# Editing an antibody Fv against a Massilia PilZ domain-containing protein

The starting design is an antibody Fv, with a heavy chain (HC) and a light chain (LC), modelled against a PilZ domain-containing protein from Massilia. Every structure and every change in binding here is predicted, not measured.

Target sequence: MTVEQRNSLRRVIKTKALLALDGRGTDSGRTTDVGMDGLGINFPDPVDAGRPGYVRFTVLMEGQPSVVTARVKTQYCIFSQGEFKVGLQFMDLDQSASVVISRYLR

Starting design: VH: EVQLQQSGAELVKPGASVKLSCKASGYTFNKGAFHWVKQRPGRGLEWIGRIWPEYDYAKYNEKFKSKATLTVDKPSSTAYMQLSSLTSEDSAVYYCARELNFGSYYLEYWGQGTTLTVSS VL: QAVVTQESALTTSPGETVTLTCRSSTGAVTEDMYANWVQEKPDHLFTGLIGGTSNRLPGVPARFSGSLIGNKAALTITGAQTEDEAIYFCALGTSGRLVFGGGTKLTVL

Predicted starting complex, target first:
């Protein structure tokens, strides 16, 4: 598997996400897309880039919800269409989270 | 030290417009947000809106969307609020408050307030 | 559209612990509502105390702490002092907008 294949494989996912950044409170937003390397989220407020934290979101497959919690680091925050688009890098996916996301991307 | 210096008291006629100012010093103007708050006697505090200077973008309490316009002037480190079509209901003390850095805490530092009187 | 409700008044004594609460009409207060606590002293002197539910702002005495208790946001003053007599407002956020509570008048006797 190549870095290019992992970085390019993303699927639209639209669900509520909670982002708990170190040294800051919890933010609520809506996901845009997910891949094995990260997650995109729209927030109503801006978020600092380069900050570690945790994200929690739900993946719905075949009518069954799976909650994913993952350690992340914010990569960017861009204002677009009245919202702030935040890119998150997954830092350390556990096996259950990795399986859920991998199945969703199939 | 972060300081927010607001413009002086205003006495205006109904139907007019007024532009209130809030000058920031002692901190990086472009980061975080400015909030505007209305206080009338016995009515507590009402949040009017917030503006992010870095993005030149504001969000408003729906009640104030047609009343207030928030702007910033980055060279002078000043936030503004224009209030239009003034009525006696607009007579109040108006505060600016500073939210430092993205994702820091809301309403960290407050200006001294500007008293607006709309005469009958 | 949400209504934020606080106790209208509370009385405490120097050295006592007092807790002020902040309730939302829409349900439980959650971390993503960014509960803020602000102190108003005489002559319209406003000072931020707590933001993001529990984060004490710079220069705020350690006796002030913020938390979620049950379905409410809470401001706890551990070892109240006479200078803590003031009006305390909470503000809760949703979708980048804030709503203030009615304020709690704290008397320290």
């Amino acid at each position: 598997m190549t870095v290019e294949q992992r970085n390019s494989l993303r699927r639209v996912i639209k669900t509520k996400a909670l982002l708990a950044l170190d040294g800051r409170g919890t933010d609520s937003g809506r996901t845009t897309d997910v891949g094995m390397d990260g997650l995109g989220i729209n927030f109503p407020d801006p978020v600092d880039a380069g900050r570690p934290g945790y994200v929690r979101f739900t993946v719905l497959m075949e009518g069954q919800p799976s909650v994913v919690t993952a350690r992340v680091k914010t990569q960017y925050c861009i204002f677009s269409q009245g919202e702030f688009k935040v890119g998150l890098q997954f830092m350390d996916l556990d096996q259950s989270a990795s399986v859920v996301i991998s199945r969703y991307l199939r | 030290e972060v300081q927010l210096q607001q413009s002086g008291a205003e006495l205006v006629k109904p139907g007019a417009s007024v532009k209130l100012s809030c000058k920031a010093s002692g901190y990086t103007f472009n980061k975080g947000a400015f909030h505007w708050v209305k206080q009338r006697p016995g009515r507590g505090l009402e949040w009017i809106g917030r503006i992010w200077p870095e993005y030149d973008y504001a969000k408003y309490n729906e009640k104030f969307k047609s009343k207030a316009t928030l702007t910033v002037d980055k060279p002078s480190s000043t936030a503004y609020m224009q209030l239009s079509s003034l009525t006696s209901e607009d007579s109040a003390v108006y505060y600016c408050a500073r939210e430092l850095n993205f994702g820091s805490y809301y309403l960290e530092y407050w200006g001294q307030g500007t008293t607006l009187t709309v005469s009958s | 559209q949400a209504v934020v409700t606080q106790e209208s008044a509370l009385t405490t004594s120097p050295g006592e612990t007092v807790t002020l609460t902040c309730r939302s009409s829409t349900g439980a207060v959650t971390e993503d509502m960014y509960a803020n606590w602000v102190q108003e002293k005489p002559d319209h002197l406003f000072t931020g105390l707590i933001g993001g539910t529990s984060n004490r702002l710079p220069g705020v005495p350690a006796r002030f702490s913020g938390s979620l208790i049950g379905n409410k946001a809470a401001l706890t003053i551990t070892g109240a002092q006479t200078e803590d007599e003031a009006i305390y407002f909470c503000a809760l956020g949703t979708s980048g907008r804030l709503v203030f509570g009615g304020g709690t008048k704290l008397t320290v006797l």

Numbering runs sequentially along each chain. Binder residues are labelled HC or LC, and unlabelled residues belong to the target.

CDR-H2 sits over the target loop containing Pro44, Asp45 and Pro46. HC Arg50 forms a salt bridge with Asp45, HC Lys59 hydrogen-bonds to the Pro44 backbone, and HC Trp52 rests on Asp45 and Pro46. HC Tyr55 and HC Tyr57 reach the neighbouring strand residue Phe79. From CDR-H3, HC Phe102 touches Pro46 and HC Tyr106 hydrogen-bonds to Asp45. CDR-L1 lies along the strand from Thr26 to Ser28.

## Step 1: LC Y34H and LC S95G

LC Tyr34, in CDR-L1, lies against Thr26 and Asp27 and hydrogen-bonds to the latter. LC Ser95, in CDR-L3, only grazes Pro44. In the prediction, the change seems to help, and this variant becomes the current lead.

LC His34 keeps its bond and packing with Asp27 but leaves Thr26, while LC Gly95 stays marginal. HC Tyr106 loses its bond to Asp45. A compact hydrogen-bonding ring may suit Asp27, though the contacts do not explain the gain.

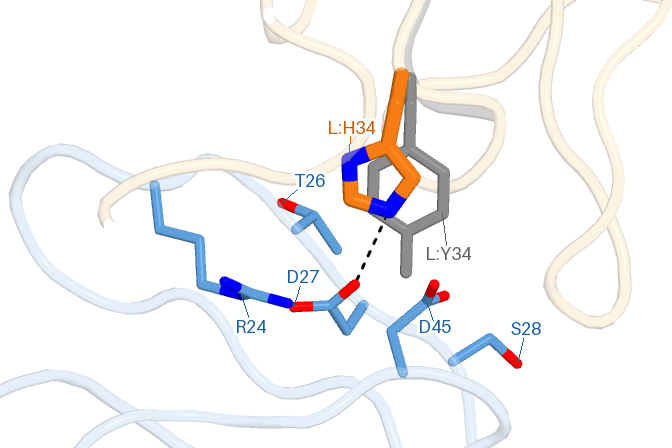
LC Y34H beside Arg24, Thr26, Asp27, Ser28 and Asp45, with the old side chain gray, the new one orange and target residues blue. Each close-up shows one of several predicted models, with close polar atoms joined by dashes; only those that persist from model to model count as bonds in the text.

## Step 2: HC K59E and LC N55Q

HC Lys59 donates a hydrogen bond to the Pro44 backbone, and LC Asn55, in CDR-L2, brushes Gly23 and Arg24. By the model's reckoning, the variant is a far weaker binder than the current lead.

No reliable pose emerges. Glutamate cannot replace lysine as a donor and would bring negative charge near Asp45, a plausible cause, although the LC edit may contribute.

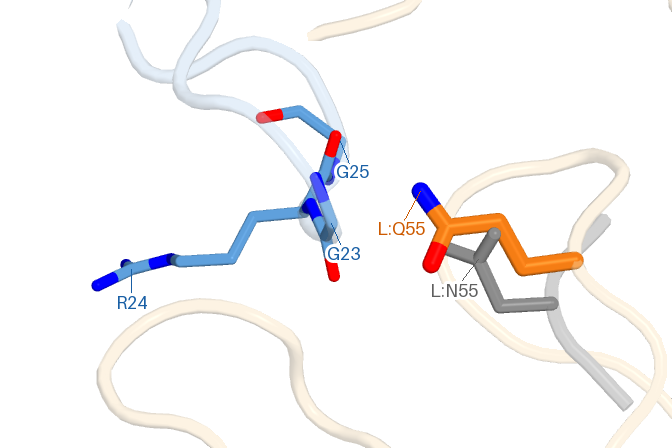
LC N55Q with Gly23, Arg24 and Gly25.

## Step 3: HC Y57Q and LC G95Q

HC Tyr57 rests on Phe79 and Gly82, while LC Gly95 hardly reaches Pro44. Against the target, the variant is predicted to perform on par with the current lead, which stays in place.

HC Gln57 retains only Phe79, and LC Gln95 remains peripheral. HC Tyr55 trades Phe79 for Cys77. An aromatic ring appears dispensable at HC 57, at least in this pairing.

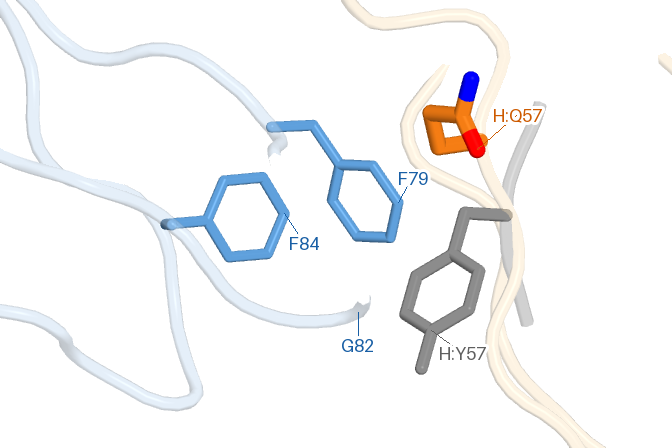
HC Y57Q with Phe79, Gly82 and Phe84.

## Step 4: HC W52D, HC Y55L and HC S104R

HC Trp52 covers Pro46, and HC Tyr55 contacts Pro46, Phe79 and Phe84. HC Ser104, in CDR-H3, skims Arg24. With these edits in the binder, predicted affinity falls sharply.

The model cannot place this variant with confidence. Removing both rings probably uncovers the hydrophobic patch, and the new charges could be repelled by Asp45 and Arg24. The individual effects cannot be separated.

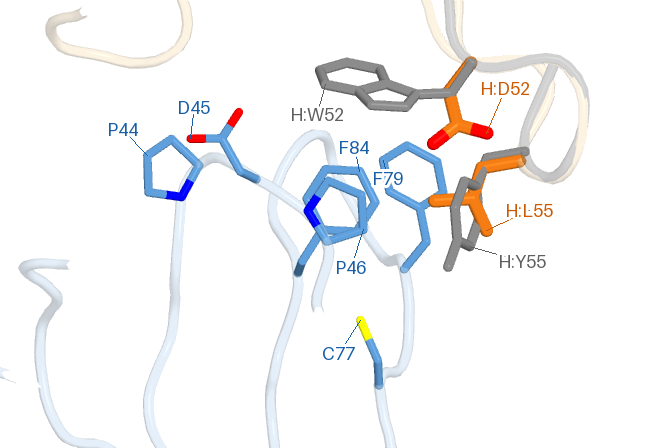
HC Y55L and HC W52D, overlaid on the earlier design's pose, with Pro44, Asp45, Pro46, Cys77, Phe79 and Phe84.

## Step 5: HC Y57F and HC N101S

HC Tyr57 contacts Phe79 and Gly82. HC Asn101, in CDR-H3, sits just within reach of Arg24, Asp48 and Arg51. The change seems to do essentially nothing to computed binding, and is not kept.

HC Phe57 holds the same contacts, while HC Ser101 has no lasting ones. Neither the tyrosine hydroxyl nor the asparagine appears to have been contributing much.

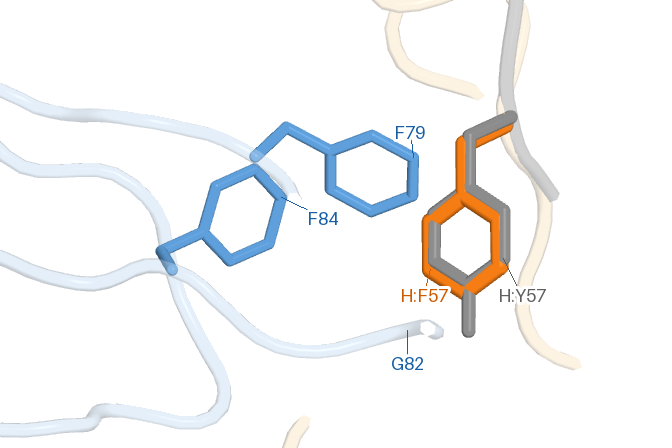
HC Y57F with Phe79, Gly82 and Phe84.

## Step 6: HC K59Y and LC H34L

Both old residues make hydrogen bonds, HC Lys59 to the Pro44 backbone and LC His34 to Asp27. The model rates the variant a much weaker binder than the current lead.

Its pose is too uncertain to read. Leucine cannot hydrogen-bond to a carboxylate, and tyrosine lacks lysine's charge and flexibility, so two polar anchors are probably disrupted together.

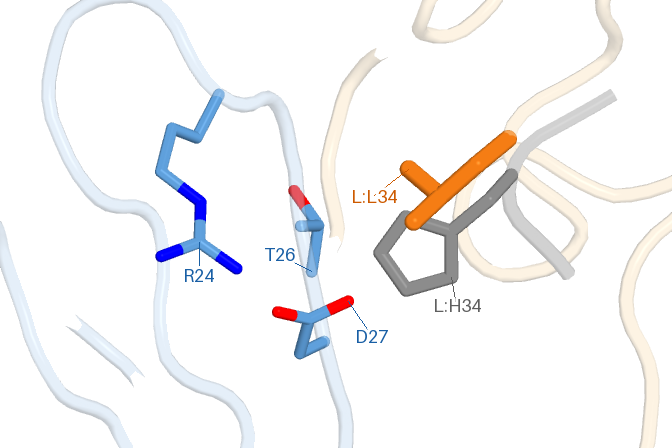
LC H34L with Arg24, Thr26 and Asp27.

## Step 7: HC Y55M and LC E31G

HC Tyr55 lies on Pro46, Phe79 and Phe84, and LC Glu31, in CDR-L1, leans on Thr26. The variant is expected to perform worse against the target than the current lead.

HC Met55 reaches the same residues, but LC Gly31 scarcely meets Thr26. A flexible chain may fit the patch less well than a flat ring, or the cost may come from reduced packing and a looser CDR-L1.

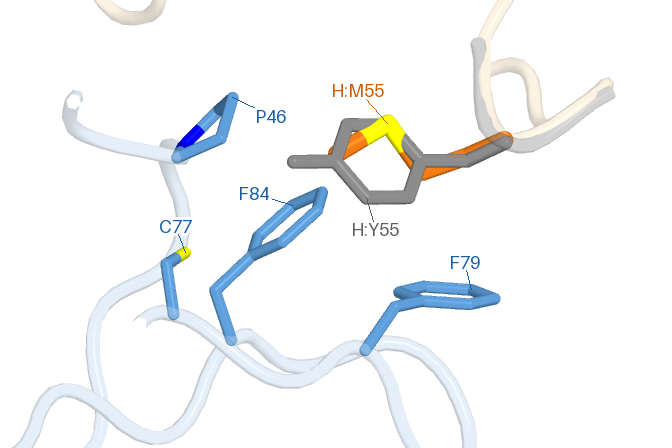
HC Y55M with Pro46, Cys77, Phe79 and Phe84.

## Step 8: HC N101D and HC F102N

HC Asn101 is at the fringe of Arg24, Asp48 and Arg51, and in the current lead HC Phe102 only brushes Arg24. When you put both edits into the binder, predicted affinity rises, making this the current lead.

HC Asp101 forms salt bridges with Arg24 and Arg51. HC Asn102 hydrogen-bonds to Arg24 through its backbone, also bonds to Asp48, and packs against Pro46 and Asp48. HC Tyr105 gains packing on Asp45. Polar residues seem to match this charged surface well enough to offset Asp48 lying near both HC Asp101 and HC Glu54.

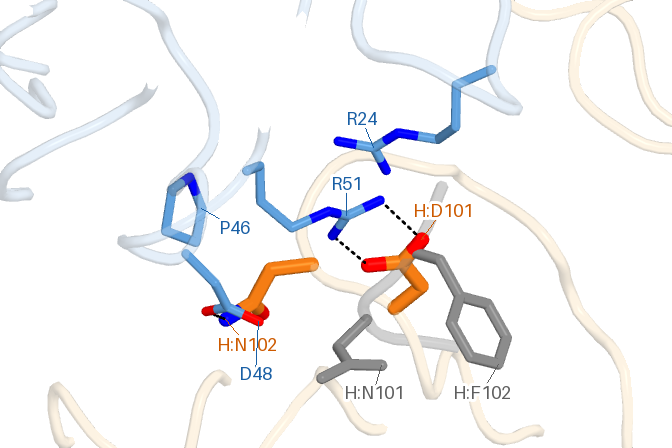
HC F102N and HC N101D, with the old binder overlaid on the new pose, beside Arg24, Pro46, Asp48 and Arg51.

## Step 9: HC S104D and LC D32T

HC Ser104 has only a glancing contact with Arg24, and LC Asp32, in CDR-L1, sits against Asp27. The change seems to hurt predicted binding.

HC Asp104 packs against Arg24 and bonds to the Gly25 backbone, while LC Thr32 meets Thr26 and Ser28. However, HC Asp101 loses its bridge to Arg51 and HC Asn102 its bond to Asp48. The new contacts may come at the expense of more useful ones.

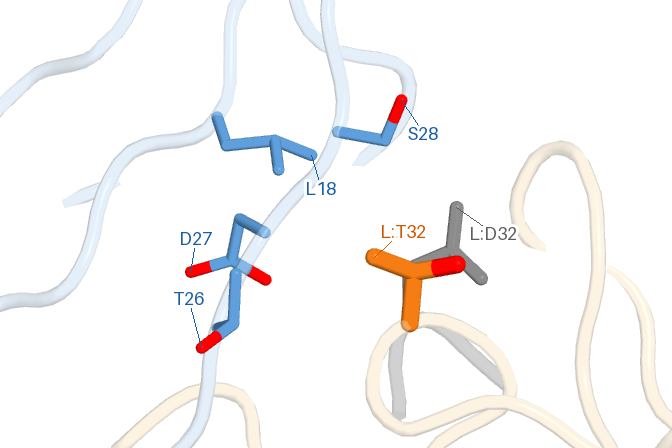
LC D32T with Leu18, Thr26, Asp27 and Ser28.

## Step 10: HC K59S, LC D32A and LC G96D

HC Lys59 bonds to the Pro44 backbone, and LC Asp32 contacts Asp27. LC Gly96, in CDR-L3, grazes Pro44 and Asp45. By the model's reckoning, the variant binds far more weakly than the current lead.

HC Ser59 and LC Asp96 make no persistent contact, and LC Ala32 just skims Thr26 and Ser28. New contacts elsewhere, including a backbone bond between HC Gly103 and Pro46, do not compensate. Serine is probably too short to reach Pro44, and an acid near Asp45 may add to the cost.

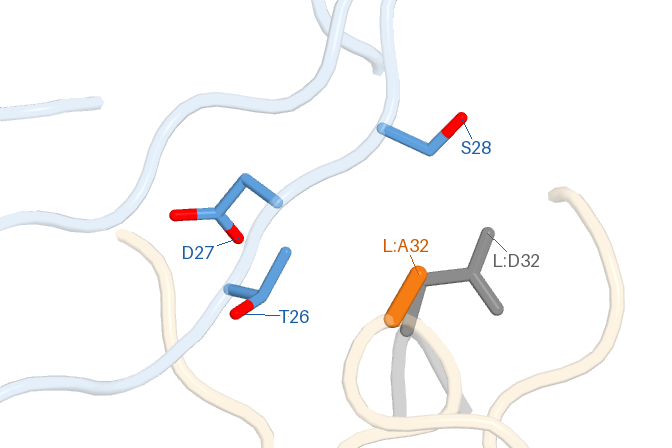
LC D32A with Thr26, Asp27 and Ser28.

## Step 11: HC Y55R and HC G103R

HC Tyr55 spans Pro46, Phe79 and Phe84. HC Gly103, in CDR-H3, lightly touches Arg24, Asp27, Asp45 and Pro46. Against the target, the variant is predicted to perform far worse than the current lead.

HC Arg55 loses Pro46, and HC Arg103 only brushes Gly23. HC Ser104 gains a bond to Arg24 and LC His34 one to the Thr26 backbone, but HC Asp101 loses both salt bridges and HC Asn102 leaves Pro46. A bulky residue in place of glycine may displace CDR-H3, while a charge likely suits the hydrophobic patch poorly.

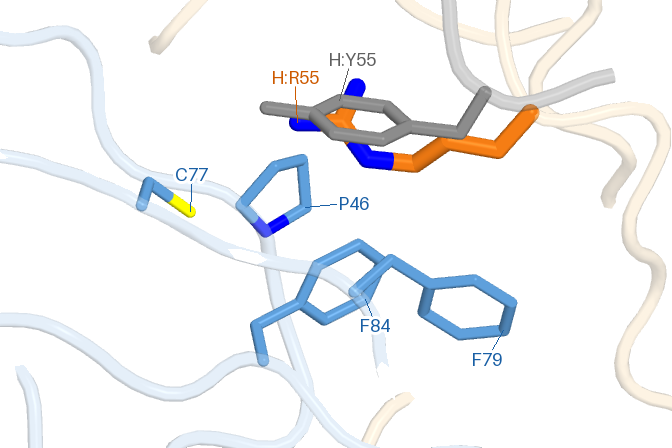
HC Y55R with Pro46, Cys77, Phe79 and Phe84.

## Step 12: HC Y57M and LC G95K

HC Tyr57 lies against Phe79 and Gly82, and LC Gly95 is at the edge of Pro44. With these edits in the binder, computed affinity falls.

HC Met57 contacts Phe79 and Phe84, LC Lys95 stays marginal, and HC Tyr55 loses Phe79. That same loss was tolerated in step 3, so the contacts leave this drop unexplained.

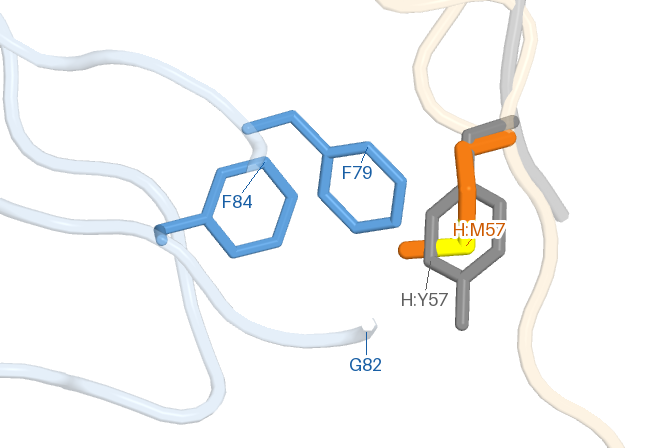
HC Y57M with Phe79, Gly82 and Phe84.

## Step 13: HC Y57D and HC N102R

HC Tyr57 touches Phe79 and Gly82. HC Asn102 bonds to Arg24 and Asp48 and packs on Pro46 and Asp48. In the model, the change seems to hurt.

HC Asp57 keeps only Phe79. HC Arg102 preserves the backbone bond and packing, and forms a salt bridge with Asp48. HC Arg50 replaces HC Lys59 in bonding to Pro44, and HC Trp52 engages Asp45 as HC Tyr105 loses its packing there. This rearrangement, or an acid against Phe79, may outweigh the new bridge.

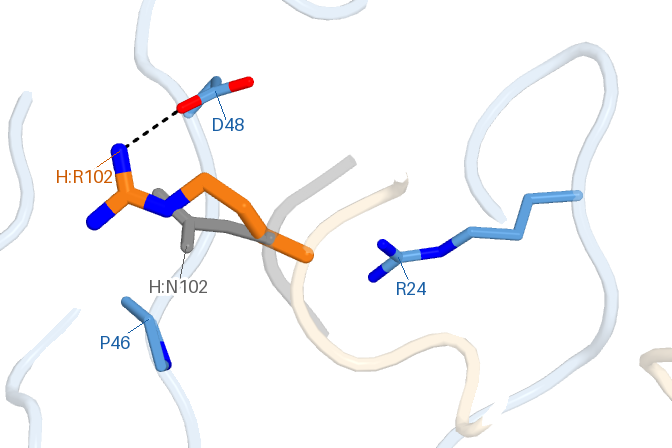
HC N102R with Arg24, Pro46 and Asp48.

## Step 14: HC D101E and HC N102D

HC Asp101 bridges Arg24 and Arg51, and HC Asn102 bonds to Arg24 and Asp48. By the model's reckoning, the variant is a weaker binder than the current lead.

HC Glu101 bridges only Arg51. HC Asp102 keeps its backbone bond to Arg24 and its packing on Pro46, but now faces Asp48 with a like charge. Both side-chain length and charge placement appear to matter here.

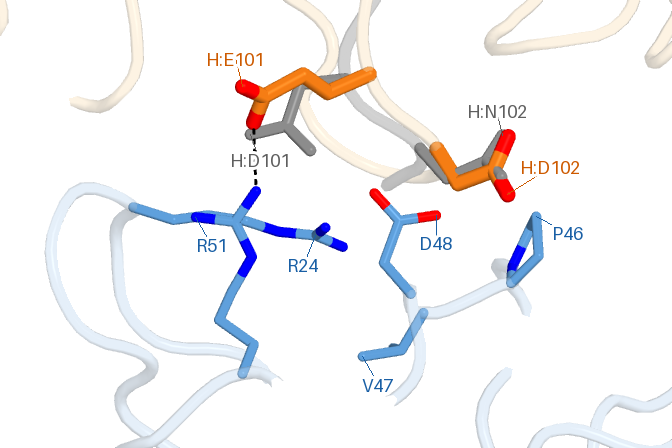
HC N102D and HC D101E with Arg24, Pro46, Val47, Asp48 and Arg51.

## Step 15: HC Y55E and HC N102L

HC Tyr55 covers Pro46, Phe79 and Phe84, while HC Asn102 links Arg24, Pro46 and Asp48. The variant's predicted performance against the target is far below that of the current lead.

HC Glu55 loses Pro46, and HC Leu102 merely grazes Arg24, Asp48 and Arg51. HC Asp101 loses its bridge to Arg24, though LC His34 regains packing on Asp27. The likely problem is a double mismatch, with a charge on the hydrophobic patch and a hydrocarbon among charges.

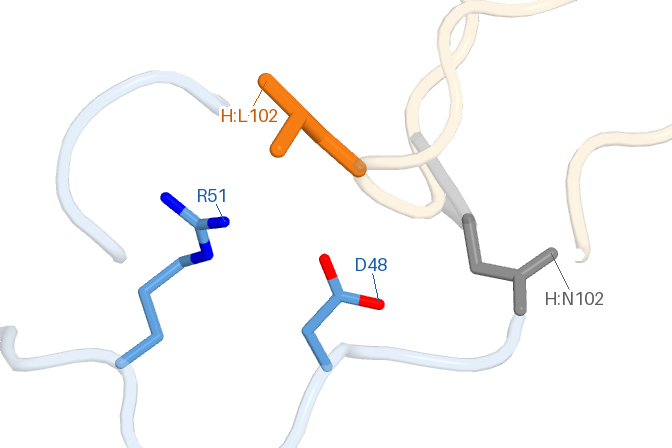
HC N102L, with the old binder overlaid on the new pose, beside Asp48 and Arg51.

## Step 16: HC T28S, HC Y105H and LC D32V

HC Thr28, in CDR-H1, makes no regular contact with the target. HC Tyr105, in CDR-H3, bonds to and packs against Asp45, and LC Asp32 sits against Asp27. When you put these edits into the binder, predicted affinity rises, and the variant becomes the current lead.

HC Ser28 stays out of contact. HC His105 bonds to and packs against both Asp27 and Asp45, and LC Val32 covers Thr26, Asp27 and Ser28. HC Tyr57 gains Phe84, while HC Asn102 gains Val47 and a backbone bond to Asp48. Linking the two aspartates and covering the strand may both help. Threonine and alanine also removed the LC 32 charge, in variants that fared worse, so that removal cannot be credited alone.

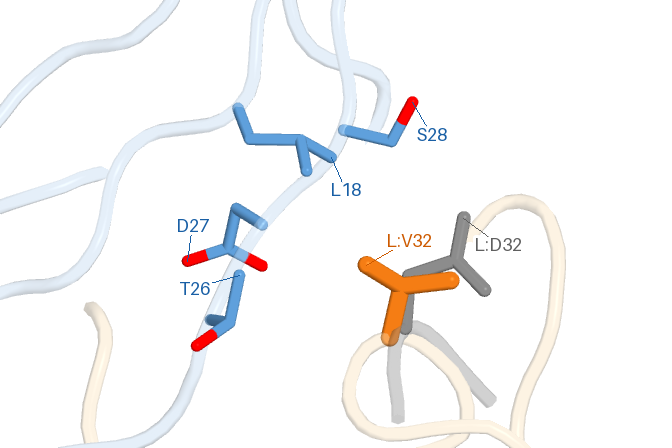
LC D32V with Leu18, Thr26, Asp27 and Ser28.

## The final design

The best design overall comes from step 16. It carries HC T28S, N101D, F102N and Y105H, with LC D32V, Y34H and S95G. It is predicted to bind far better than the starting design, and its modelled interface is moderately confident.

Final design: VH: EVQLQQSGAELVKPGASVKLSCKASGYSFNKGAFHWVKQRPGRGLEWIGRIWPEYDYAKYNEKFKSKATLTVDKPSSTAYMQLSSLTSEDSAVYYCARELDNGSHYLEYWGQGTTLTVSS VL: QAVVTQESALTTSPGETVTLTCRSSTGAVTEVMHANWVQEKPDHLFTGLIGGTSNRLPGVPARFSGSLIGNKAALTITGAQTEDEAIYFCALGTGGRLVFGGGTKLTVL

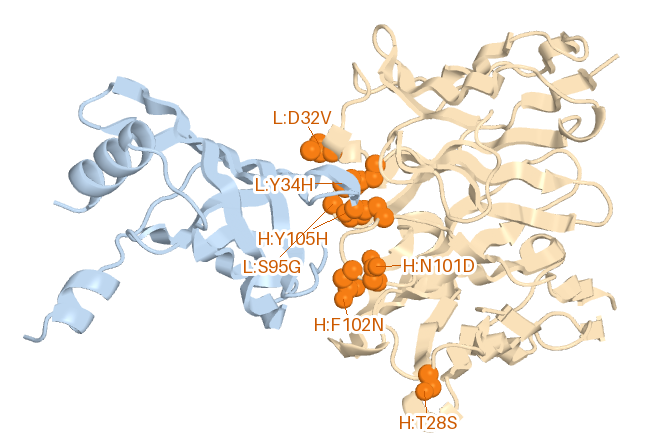
The final complex, with the target pale blue, the binder pale orange and side chains that differ from the start as orange spheres.

## What this target wants from a binder

Every step combined edits, so these preferences are inferences. On the hydrophobic patch of Pro46, Phe79 and Phe84, the predictions favor aromatic cover from HC Trp52 and HC Tyr55. HC 57 is more tolerant, with phenylalanine and glutamine each appearing in a variant that held level.

Around Asp27, Pro44 and Asp45, they favor basic residues and hydrogen-bond donors: HC Arg50, HC Lys59, HC His105 and LC His34, with LC Val32 packing along the adjacent strand. At Arg24, Asp48 and Arg51, they favor a short acid at HC 101, a neutral amide at HC 102 and glycine at HC 103, whose backbone bonds to Pro46.

The predictions argue against replacing HC Lys59, putting a charge at HC 52 or HC 55, placing a charged or hydrophobic side chain at HC 102, and adding CDR-H3 bulk or contacts that cost HC Asp101 its salt bridges.